Mutations in a nanobody against a Magnetospirillum diguanylate cyclase

The surface covered by the binder is made of helices, short stretches of strand and adjoining loops, and it mixes hydrophobic side chains with charged ones. It belongs to a response regulator receiver modulated diguanylate cyclase from Magnetospirillum, of which the sequence shown may be a single domain. All structures and binding outcomes here are computed, not measured.

Target sequence: MVMTDPIRILIVDDEPANIQILHAAVSPLGPVQFARSGEQALKLARANPPDVVLLDVVMPDLDGFAVTRALRADPATAGMMVVLVSGSSADADVECGLESGADDFIAKPVAPALIRQRVRLLAELAHRRR

Starting nanobody sequence: QVQLQESGGGLVQAGGSLRLSCAASGRTFSIGKMGWFRQAPGKEREFVATVYWSSGSTVYADFVKGRFTLSRDNAKNMVYLQMNSLKPEDTAVYYCGAIDLLSRRYPASYYQYWGQGTQVTVSS

Folding the sequences together gives this model.
Amino acid sequence: MVMTDPIRILIVDDEPANIQILHAAVSPLGPVQFARSGEQALKLARANPPDVVLLDVVMPDLDGFAVTRALRADPATAGMMVVLVSGSSADADVECGLESGADDFIAKPVAPALIRQRVRLLAELAHRRR
Amino acid sequence: QVQLQESGGGLVQAGGSLRLSCAASGRTFSIGKMGWFRQAPGKEREFVATVYWSSGSTVYADFVKGRFTLSRDNAKNMVYLQMNSLKPEDTAVYYCGAIDLLSRRYPASYYQYWGQGTQVTVSS
Repeated sequence: MVMTDPIRILIVDDEPANIQILHAAVSPLGPVQFARSGEQALKLARANPPDVVLLDVVMPDLDGFAVTRALRADPATAGMMVVLVSGSSADADVECGLESGADDFIAKPVAPALIRQRVRLLAELAHRRR
Repeated sequence: QVQLQESGGGLVQAGGSLRLSCAASGRTFSIGKMGWFRQAPGKEREFVATVYWSSGSTVYADFVKGRFTLSRDNAKNMVYLQMNSLKPEDTAVYYCGAIDLLSRRYPASYYQYWGQGTQVTVSS
């Protein structure tokens, strides 16, 4: 079964240019919300729950690991699918991201076809759980 | 897209050993992790072990406790489960599962591709 419903996506990155890149890649999949800080991301995730969160690791207030841990700690957001997006693909950084509870870790620069494929897969898995 | 085929199941006496194999074919370059599950009649498919494809890191369910060893051969797109010190409680259909993601979610609902299963029967 192929999921055809629009996918609700939250992009979190403190750099507007990075948000624009990810938005262009994933906007065909469904509605997109934007957050420019970790605190804003947590607020939006609770208020308008996304299916998938695309979350930059390096941010000045809360880094992506801290945001992921916070999402997992709250039952209302614990089930959200989280993709960490990073300028690093070192094994230690990937392991740290997965330890925080992330579902995927993607290195920059992000290939549009790859991110769309991963977002679709994650949304499908989230749907099976429900 | 990815096809998985298990082999190596059979009947063995308690205390014995079996080696299960899983061959992956198709678009295998995208596999993030691959592993084994088992299902006894009337029960849900239970996580046994998984290996992260690129790094070779392995994760085992608590009940395994050193009796099973998971290994991989990336060149042949194969994963192996060496099962030692088998007990009647290990009797189940063993399934190979895989997914394109690297997540630390291990329940069967988080795996994308499945084989048809191979029966393991451990007699007392």

Residues are numbered sequentially along each chain, without an antibody numbering scheme. All mutations are in the nanobody, and they fall in its binding loops, CDR1, CDR2 and CDR3. Each variant is built on and compared with the incumbent, the best design up to that point.

The first variant has glycine in place of Ser55, a CDR2 residue with no steady contact with the target. The predicted effect is negative. The variant cannot be placed on the target with confidence, and the contacts offer no explanation.

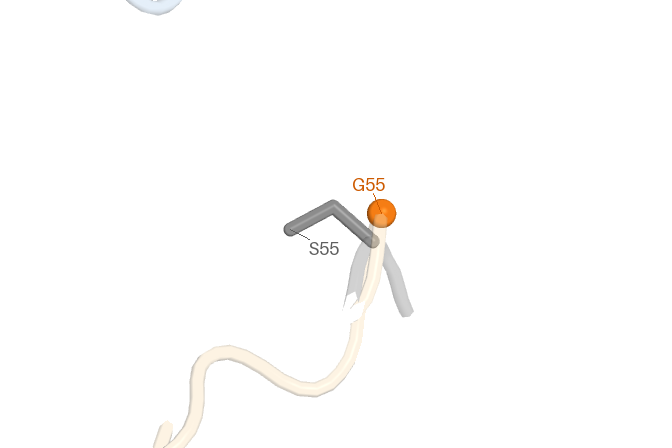
Glycine in place of Ser55, laid onto the earlier pose with no target residue near enough to draw; in close-ups the old side chain is gray, the new one orange and target residues blue. Each close-up shows one of several predicted models, with close polar atoms joined by dashes; the text counts only contacts that most of the models share.

The next variant combines arginine in place of Tyr52, threonine in place of Ser103 and tryptophan in place of Tyr110. Tyr52, in CDR2, only grazes target Leu98. In CDR3, Ser103 rests against target Asp103 and shares a backbone hydrogen bond with it, while Tyr110 lies against target Arg129 and hydrogen-bonds to it. The combination comes out behind in the prediction. Its binding geometry is uncertain, and no single mutation can be blamed.

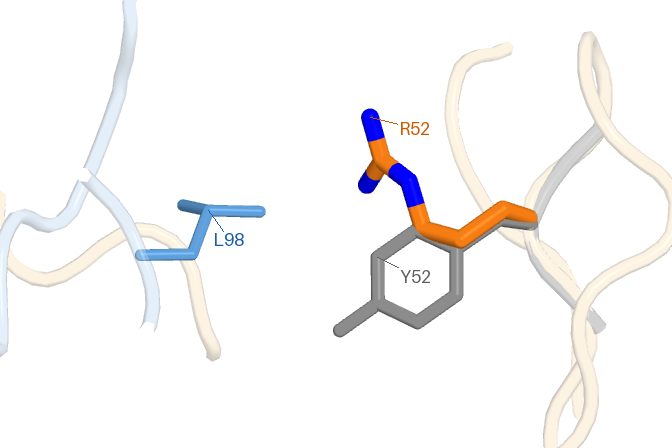
Arginine in place of Tyr52, laid onto the earlier pose, with target Leu98.

Tyrosine in place of Arg104 changes a CDR3 side chain that lies across Leu98 and Glu99 of a target helix. Predicted affinity is lower. No reliable pose emerges, but a flexible, positively charged side chain may suit this acidic neighborhood better than a neutral ring.

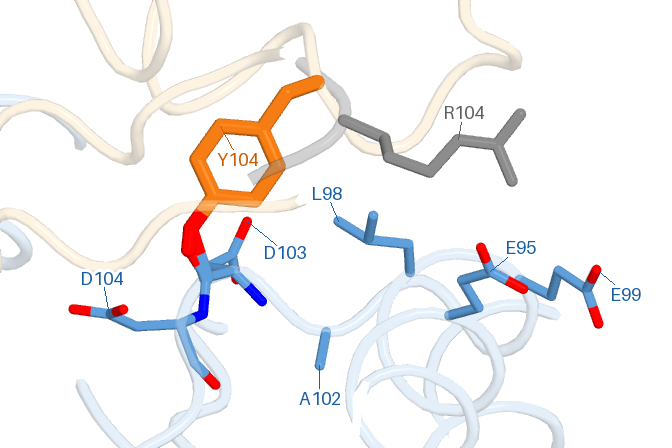
Tyrosine in place of Arg104, with target Glu95, Leu98, Glu99, Ala102, Asp103 and Asp104.

Tryptophan in place of Tyr110 is then tried alone, again changing the partner of target Arg129. The mutation is predicted to destabilize the complex. The placement is uncertain, though the larger double ring may fit poorly where a single ring sat.

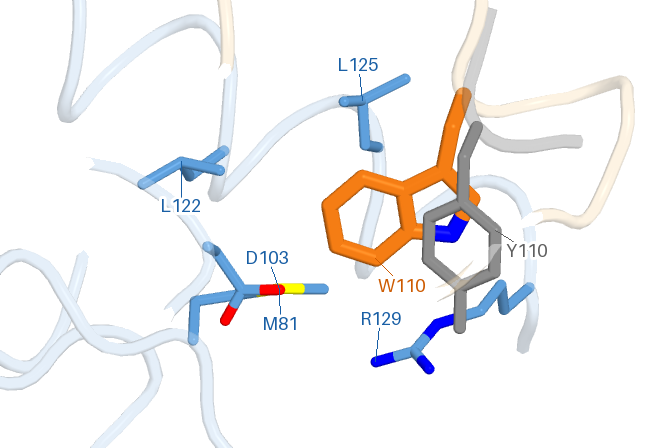
Tryptophan in place of Tyr110, with target Met81, Asp103, Leu122, Leu125 and Arg129.

Lysine in place of Asp100 reverses a CDR3 charge that sits at the fringe of target Gln117, Arg118 and Leu121. This variant falls behind in the prediction. It has no dependable pose, but repulsion between the lysine and target Arg118 is a plausible cause.

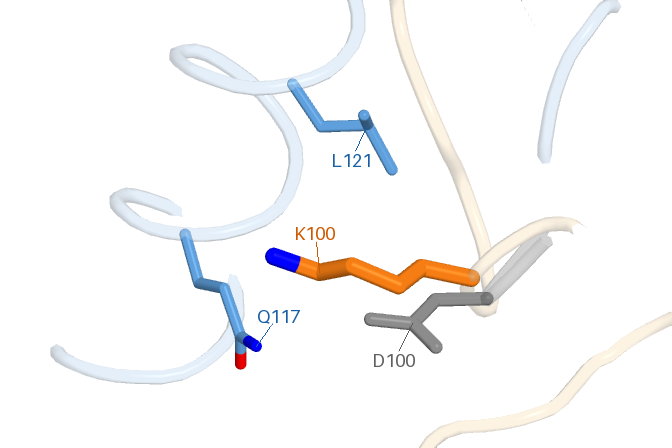
Lysine in place of Asp100, laid onto the earlier pose, with target Gln117 and Leu121.

Another variant carries valine in place of Ile99, serine in place of Arg105 and leucine in place of Gln112, all in CDR3. Ile99 brushes target Leu121 and Leu125, and Gln112 leans on target Leu121. Arg105 forms a salt bridge with target Asp103, although it also lies near the like charges of target Arg72 and Arg129. The predicted effect is negative, and the binding mode is unresolved. Loss of the salt bridge could contribute, but the mutations are not separated.

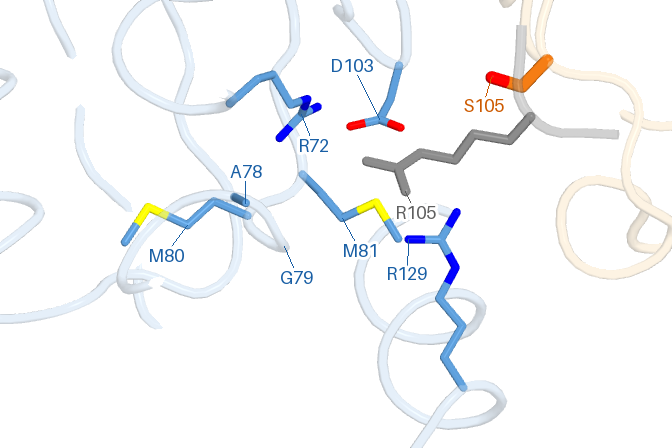
Serine in place of Arg105, with target residues including Arg72, Met81, Asp103 and Arg129.

Leucine in place of Ser103 enlarges the residue whose backbone pairs with target Asp103. Predicted affinity is lower than the incumbent's. The model does not settle on a pose; a branched hydrophobic side chain may be awkward where the two backbones meet beside an acidic group.

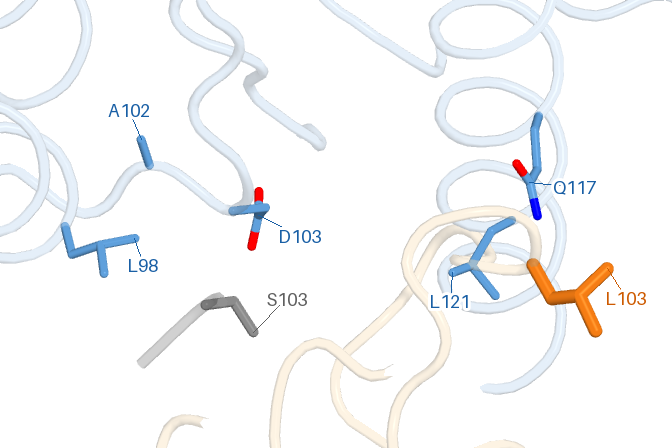
Leucine in place of Ser103, laid onto the earlier pose, with target residues including Leu98, Ala102 and Asp103.

Tryptophan in place of Leu101 comes next, together with lysine in place of Ser103 and tryptophan in place of Tyr110. Leu101, in CDR3, nestles against target Asp104, Leu121 and Leu122, while Ser103 and Tyr110 meet target Asp103 and Arg129, respectively. The set is predicted to destabilize the complex and yields no trustworthy geometry. Every mutation adds bulk, but Trp110 is already unfavorable alone, so little can be concluded about the others.

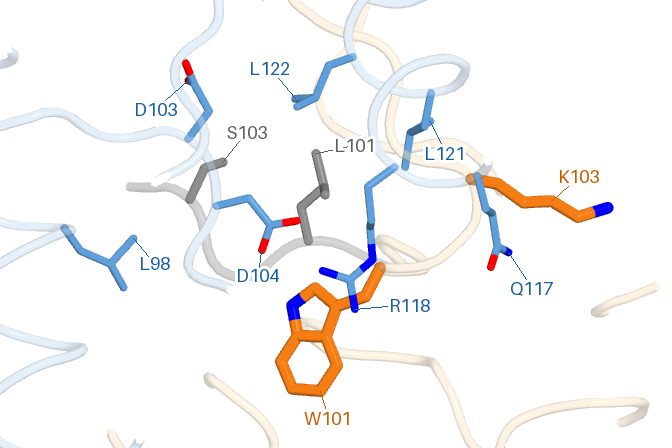
Tryptophan in place of Leu101 and lysine in place of Ser103, laid onto the earlier pose, with target residues including Asp103, Asp104, Leu121 and Leu122.

The following variant has glycine in place of Ser55, threonine in place of Ile99 and phenylalanine in place of Tyr110. Ser55 has no lasting contact, Ile99 lightly touches target Leu121 and Leu125, and Tyr110 hydrogen-bonds to target Arg129. The variant comes out far ahead in the prediction and becomes the incumbent, with all three mutations carried forward.

Phe110 now rests on target Met81 and Leu125, the backbone of Gly55 hydrogen-bonds to target Glu95, and Thr99 makes no steady contact. Binder Ile31 and Ser54 come to lie against target Val94, and Ser54 hydrogen-bonds to the backbone of target Asp91. Binder Arg105 gives up its close packing against target Asp103, and binder Tyr111 loses a backbone hydrogen bond to target Arg128. A ring without a hydroxyl may suit the methionine and leucine, and glycine may let CDR2 approach more closely. Glycine alone was unfavorable, however, so any benefit from it depends on the accompanying changes, and the credit belongs to the combination.

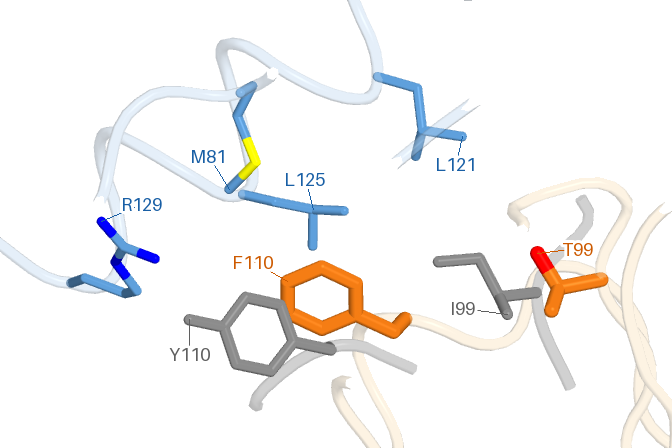
Phenylalanine in place of Tyr110 and threonine in place of Ile99, with target Met81, Leu121, Leu125 and Arg129.

On this background, a variant introduces glutamine in place of Asp100, tyrosine in place of Leu102 and leucine in place of Gln112. In the incumbent, Asp100 forms a salt bridge with target Arg118, and Gln112 contacts target Leu121. Leu102, also in CDR3, sits against target Val94, Gly97 and Leu98 and pairs its backbone with target Asp103. Predicted affinity is much lower. Tyr102 keeps the leucine's contacts and extends to target Ala102, Asp104 and Phe105, and Leu112 still meets target Leu121. Gln100 only skims target Arg118, and binder Ser54 loses its bond to the backbone of target Asp91. The missing salt bridge may outweigh the added packing, or the tyrosine may crowd its site; this variant cannot distinguish the two.

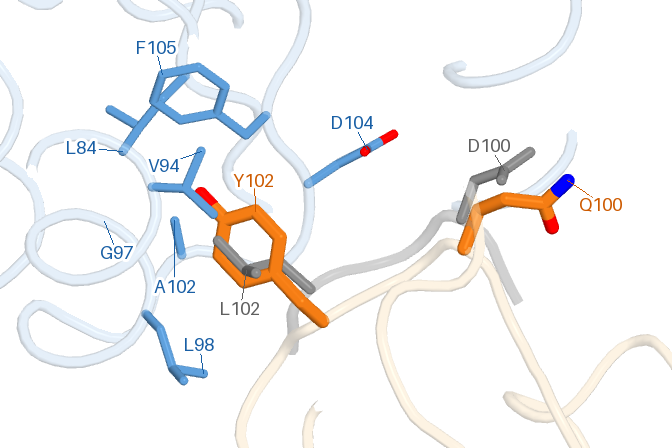
Tyrosine in place of Leu102 and glutamine in place of Asp100, with target residues including Val94, Gly97, Leu98 and Phe105.

Proline in place of Ile31 is combined with arginine in place of Leu102 and asparagine in place of Arg104. Ile31, in CDR1, contacts target Val94 and Phe105, and Leu102 covers target Val94, Gly97 and Leu98. Arg104 lies along target Leu98 and hydrogen-bonds to the backbone of target Leu98 and Glu99. The predicted effect is strongly negative, and no credible pose remains. Putting a charge on a hydrophobic patch is a likely cost, although the proline or the shorter asparagine could also be responsible.

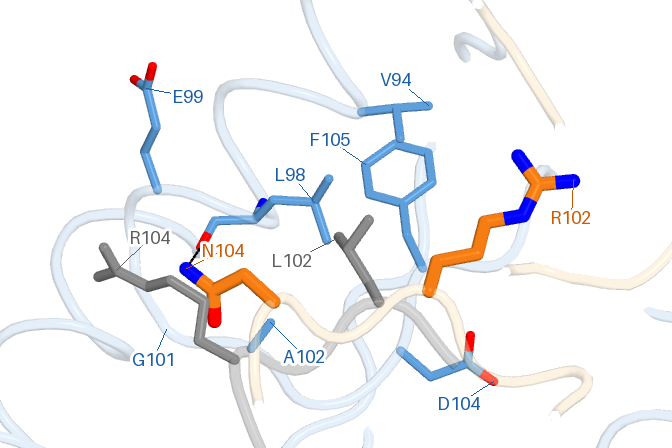
Arginine in place of Leu102 and asparagine in place of Arg104, with target residues including Val94, Leu98, Glu99 and Phe105.

Aspartate in place of Ser109 alters a CDR3 residue in marginal contact with target Leu125 and Arg128. The mutation is predicted to stabilize the complex, and this variant becomes the incumbent. Asp109 settles against target Leu125 and forms salt bridges with target Arg128 and Arg129. Binder Phe110 gains contact with target Arg129, which is no longer close to binder Arg105. The gain probably comes from giving this basic stretch of helix an acidic partner while easing a repulsion.

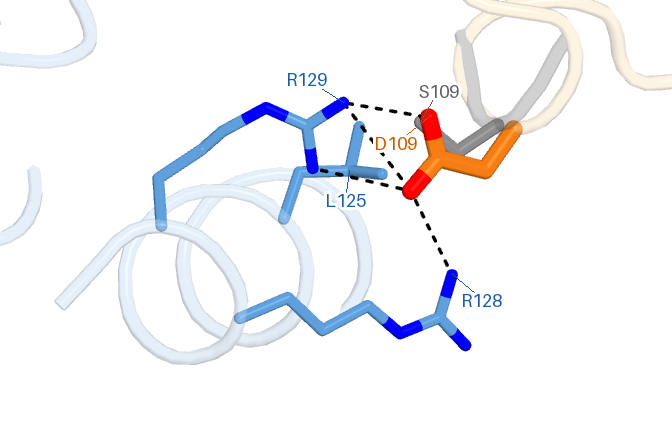
Aspartate in place of Ser109, with target Leu125, Arg128 and Arg129.

Glutamine in place of Gly55 adds a side chain where the binder's backbone hydrogen-bonds to target Glu95. The variant comes out far behind in the prediction. That bond disappears, and Gln55 only brushes target Asp91 and Val94. Binder Ile31 loses target Val94 and Phe105, and binder Ser54 loses its bond to the backbone of target Asp91. A new salt bridge from binder Arg104 to target Glu99 does not compensate. In this pose, the side chain seems to prevent CDR2 and neighboring CDR1 from seating closely.

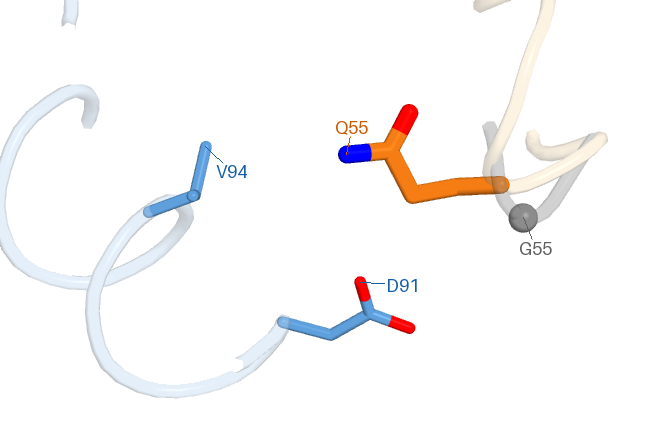
Glutamine in place of Gly55, with the old binder laid onto the new pose and target Asp91 and Val94 drawn.

Tyrosine in place of Ser57 enlarges a CDR2 residue that just reaches target Leu98. Predicted affinity is essentially unchanged, and the incumbent stays. The ring lies against target Leu98, and binder Ser103 gains hydrogen bonds to target Asp103, but binder Ser54 loses its bond to the side chain of target Asp91. These changes may roughly cancel.

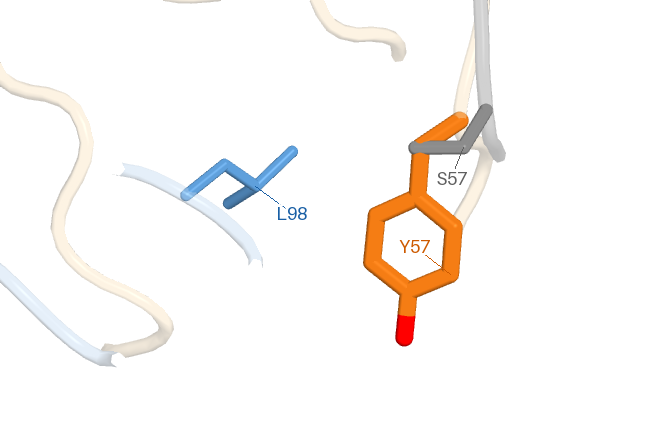
Tyrosine in place of Ser57, with target Leu98.

Lysine in place of Arg105 changes a residue that forms a salt bridge with target Asp103, hydrogen-bonds to the backbone of target Met80, touches target Met81 and lies near target Arg72. The predicted effect is neutral, so arginine is retained. Lys105 keeps the salt bridge while losing both the methionine contacts and the unfavorable closeness to target Arg72, and binder Leu102 gains contact with target Phe105. The charge pairing appears to matter more than which basic residue supplies it.

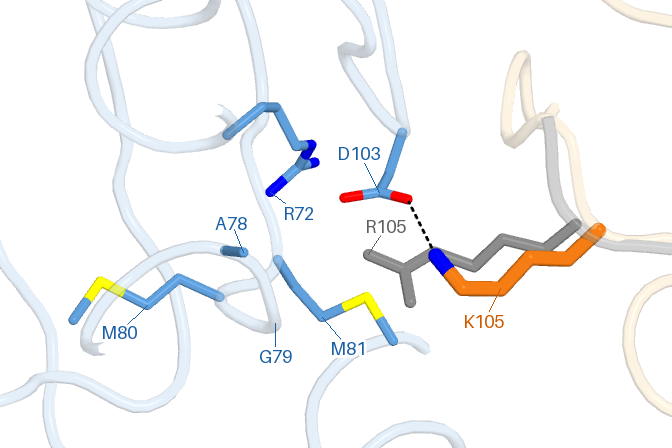
Lysine in place of Arg105, with target residues including Arg72, Met80, Met81 and Asp103.

Glutamate in place of Tyr52 exchanges a ring that, in the incumbent, rests on target Leu98. The mutation is predicted to destabilize the complex considerably. Glu52 ends up near the like charge of target Glu95, binder Ile31 leaves target Val94 and Phe105, and binder Ser54 loses its bond to the backbone of target Asp91. New CDR3 contacts, including a salt bridge from binder Arg104 to target Glu95, do not make up the difference. Lost hydrophobic cover and charge repulsion probably both contribute.

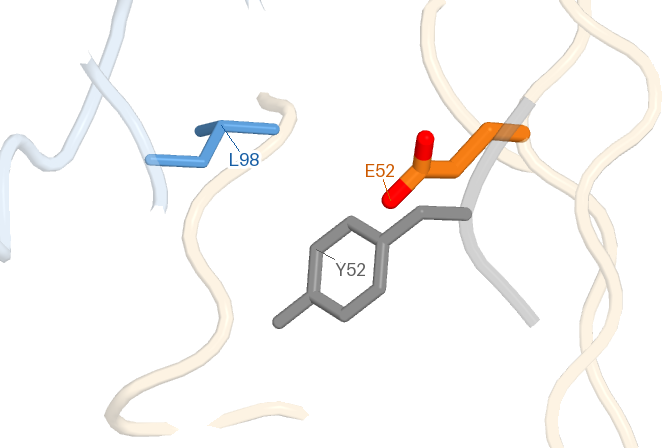
Glutamate in place of Tyr52, with target Leu98.

A further variant has arginine in place of Ser103, tryptophan in place of Asp109 and lysine in place of Gln112. Ser103 pairs with the backbone of target Asp103, Asp109 bridges to target Arg128 and Arg129, and Gln112 contacts target Leu121. Predicted affinity is far lower, and the pose becomes uncertain. Removing the aspartate's salt bridges is a probable cost, though the other mutations may add to it.

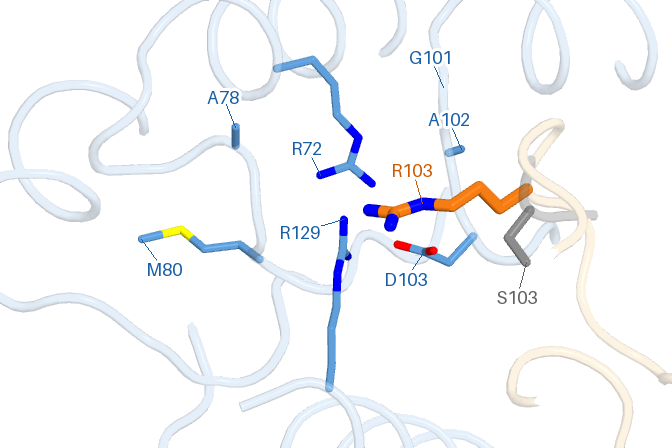
Arginine in place of Ser103, with target residues including Arg72, Ala102, Asp103 and Arg129.

Tyrosine in place of Ser54 changes a CDR2 residue that touches target Val94 and hydrogen-bonds to both the backbone and the side chain of target Asp91. This variant trails by a wide margin in the prediction. Tyr54 lies against target Asp91 and Val94 without the hydrogen bonds. Binder Ile31 loses target Val94 and Phe105, and binder Leu102 loses target Val94. The ring likely holds the neighboring loops away from the helix.

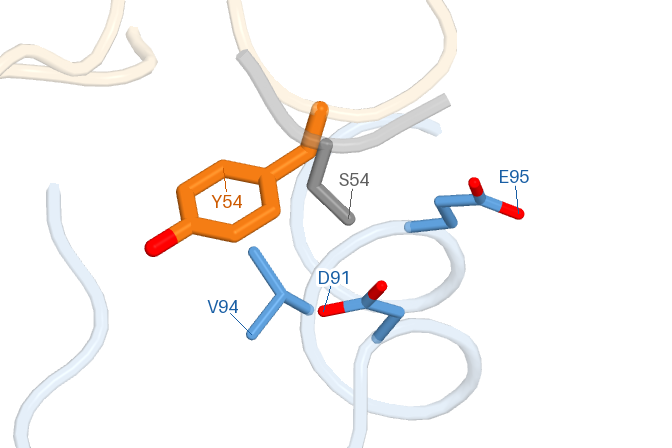
Tyrosine in place of Ser54, with target Asp91, Val94 and Glu95.

The best design overall has glycine in place of Ser55, threonine in place of Ile99, aspartate in place of Ser109 and phenylalanine in place of Tyr110. Its predicted affinity is far higher than that of the starting nanobody, and its interface is modelled with confidence.

Final nanobody sequence: QVQLQESGGGLVQAGGSLRLSCAASGRTFSIGKMGWFRQAPGKEREFVATVYWSGGSTVYADFVKGRFTLSRDNAKNMVYLQMNSLKPEDTAVYYCGATDLLSRRYPADFYQYWGQGTQVTVSS

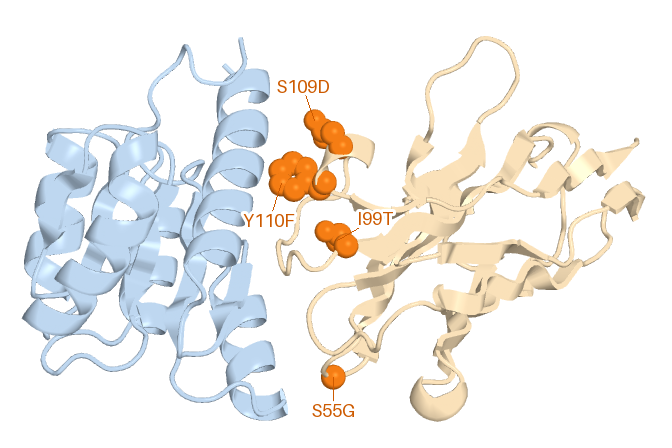
The whole final complex, with the target pale blue, the binder pale orange and the side chains that differ from the start as orange spheres.

Against this target, the predictions favor a CDR3 that pairs its backbone with target Asp103 through binder Leu102 and Ser103, with hydrophobic side chains covering the surface on either side. Binder Ile31, Tyr52 and Leu102 cover the patch formed by target Val94, Leu98 and Phe105. Binder Leu101 covers target Leu121 and Leu122, and Phe110 covers target Met81 and Leu125. The support for Ile31, Leu101, Leu102 and Phe110 comes from modelled contacts and combined mutations, so their individual contributions are uncertain.

Around these patches, the predictions favor complementary charge: aspartate at binder position 109 for target Arg128 and Arg129, aspartate at 100 for target Arg118, and arginine or lysine at 105 for target Asp103. Arginine is preferred to tyrosine at binder position 104, beside target Leu98 and Glu99. In the final pose, CDR2 is best served by a small hydrogen-bonding serine at 54 and glycine at 55, close to target Asp91 and Glu95.

The predictions disfavor bulky side chains at binder positions 54, 55 and 103, tryptophan at 110, an acid at 52 and lysine at 100. Extra contacts, such as those of tyrosine at binder position 57, bring no predicted gain in themselves, and several of the largest predicted losses coincide with CDR1 and CDR2 giving up contacts around target Asp91 and Val94.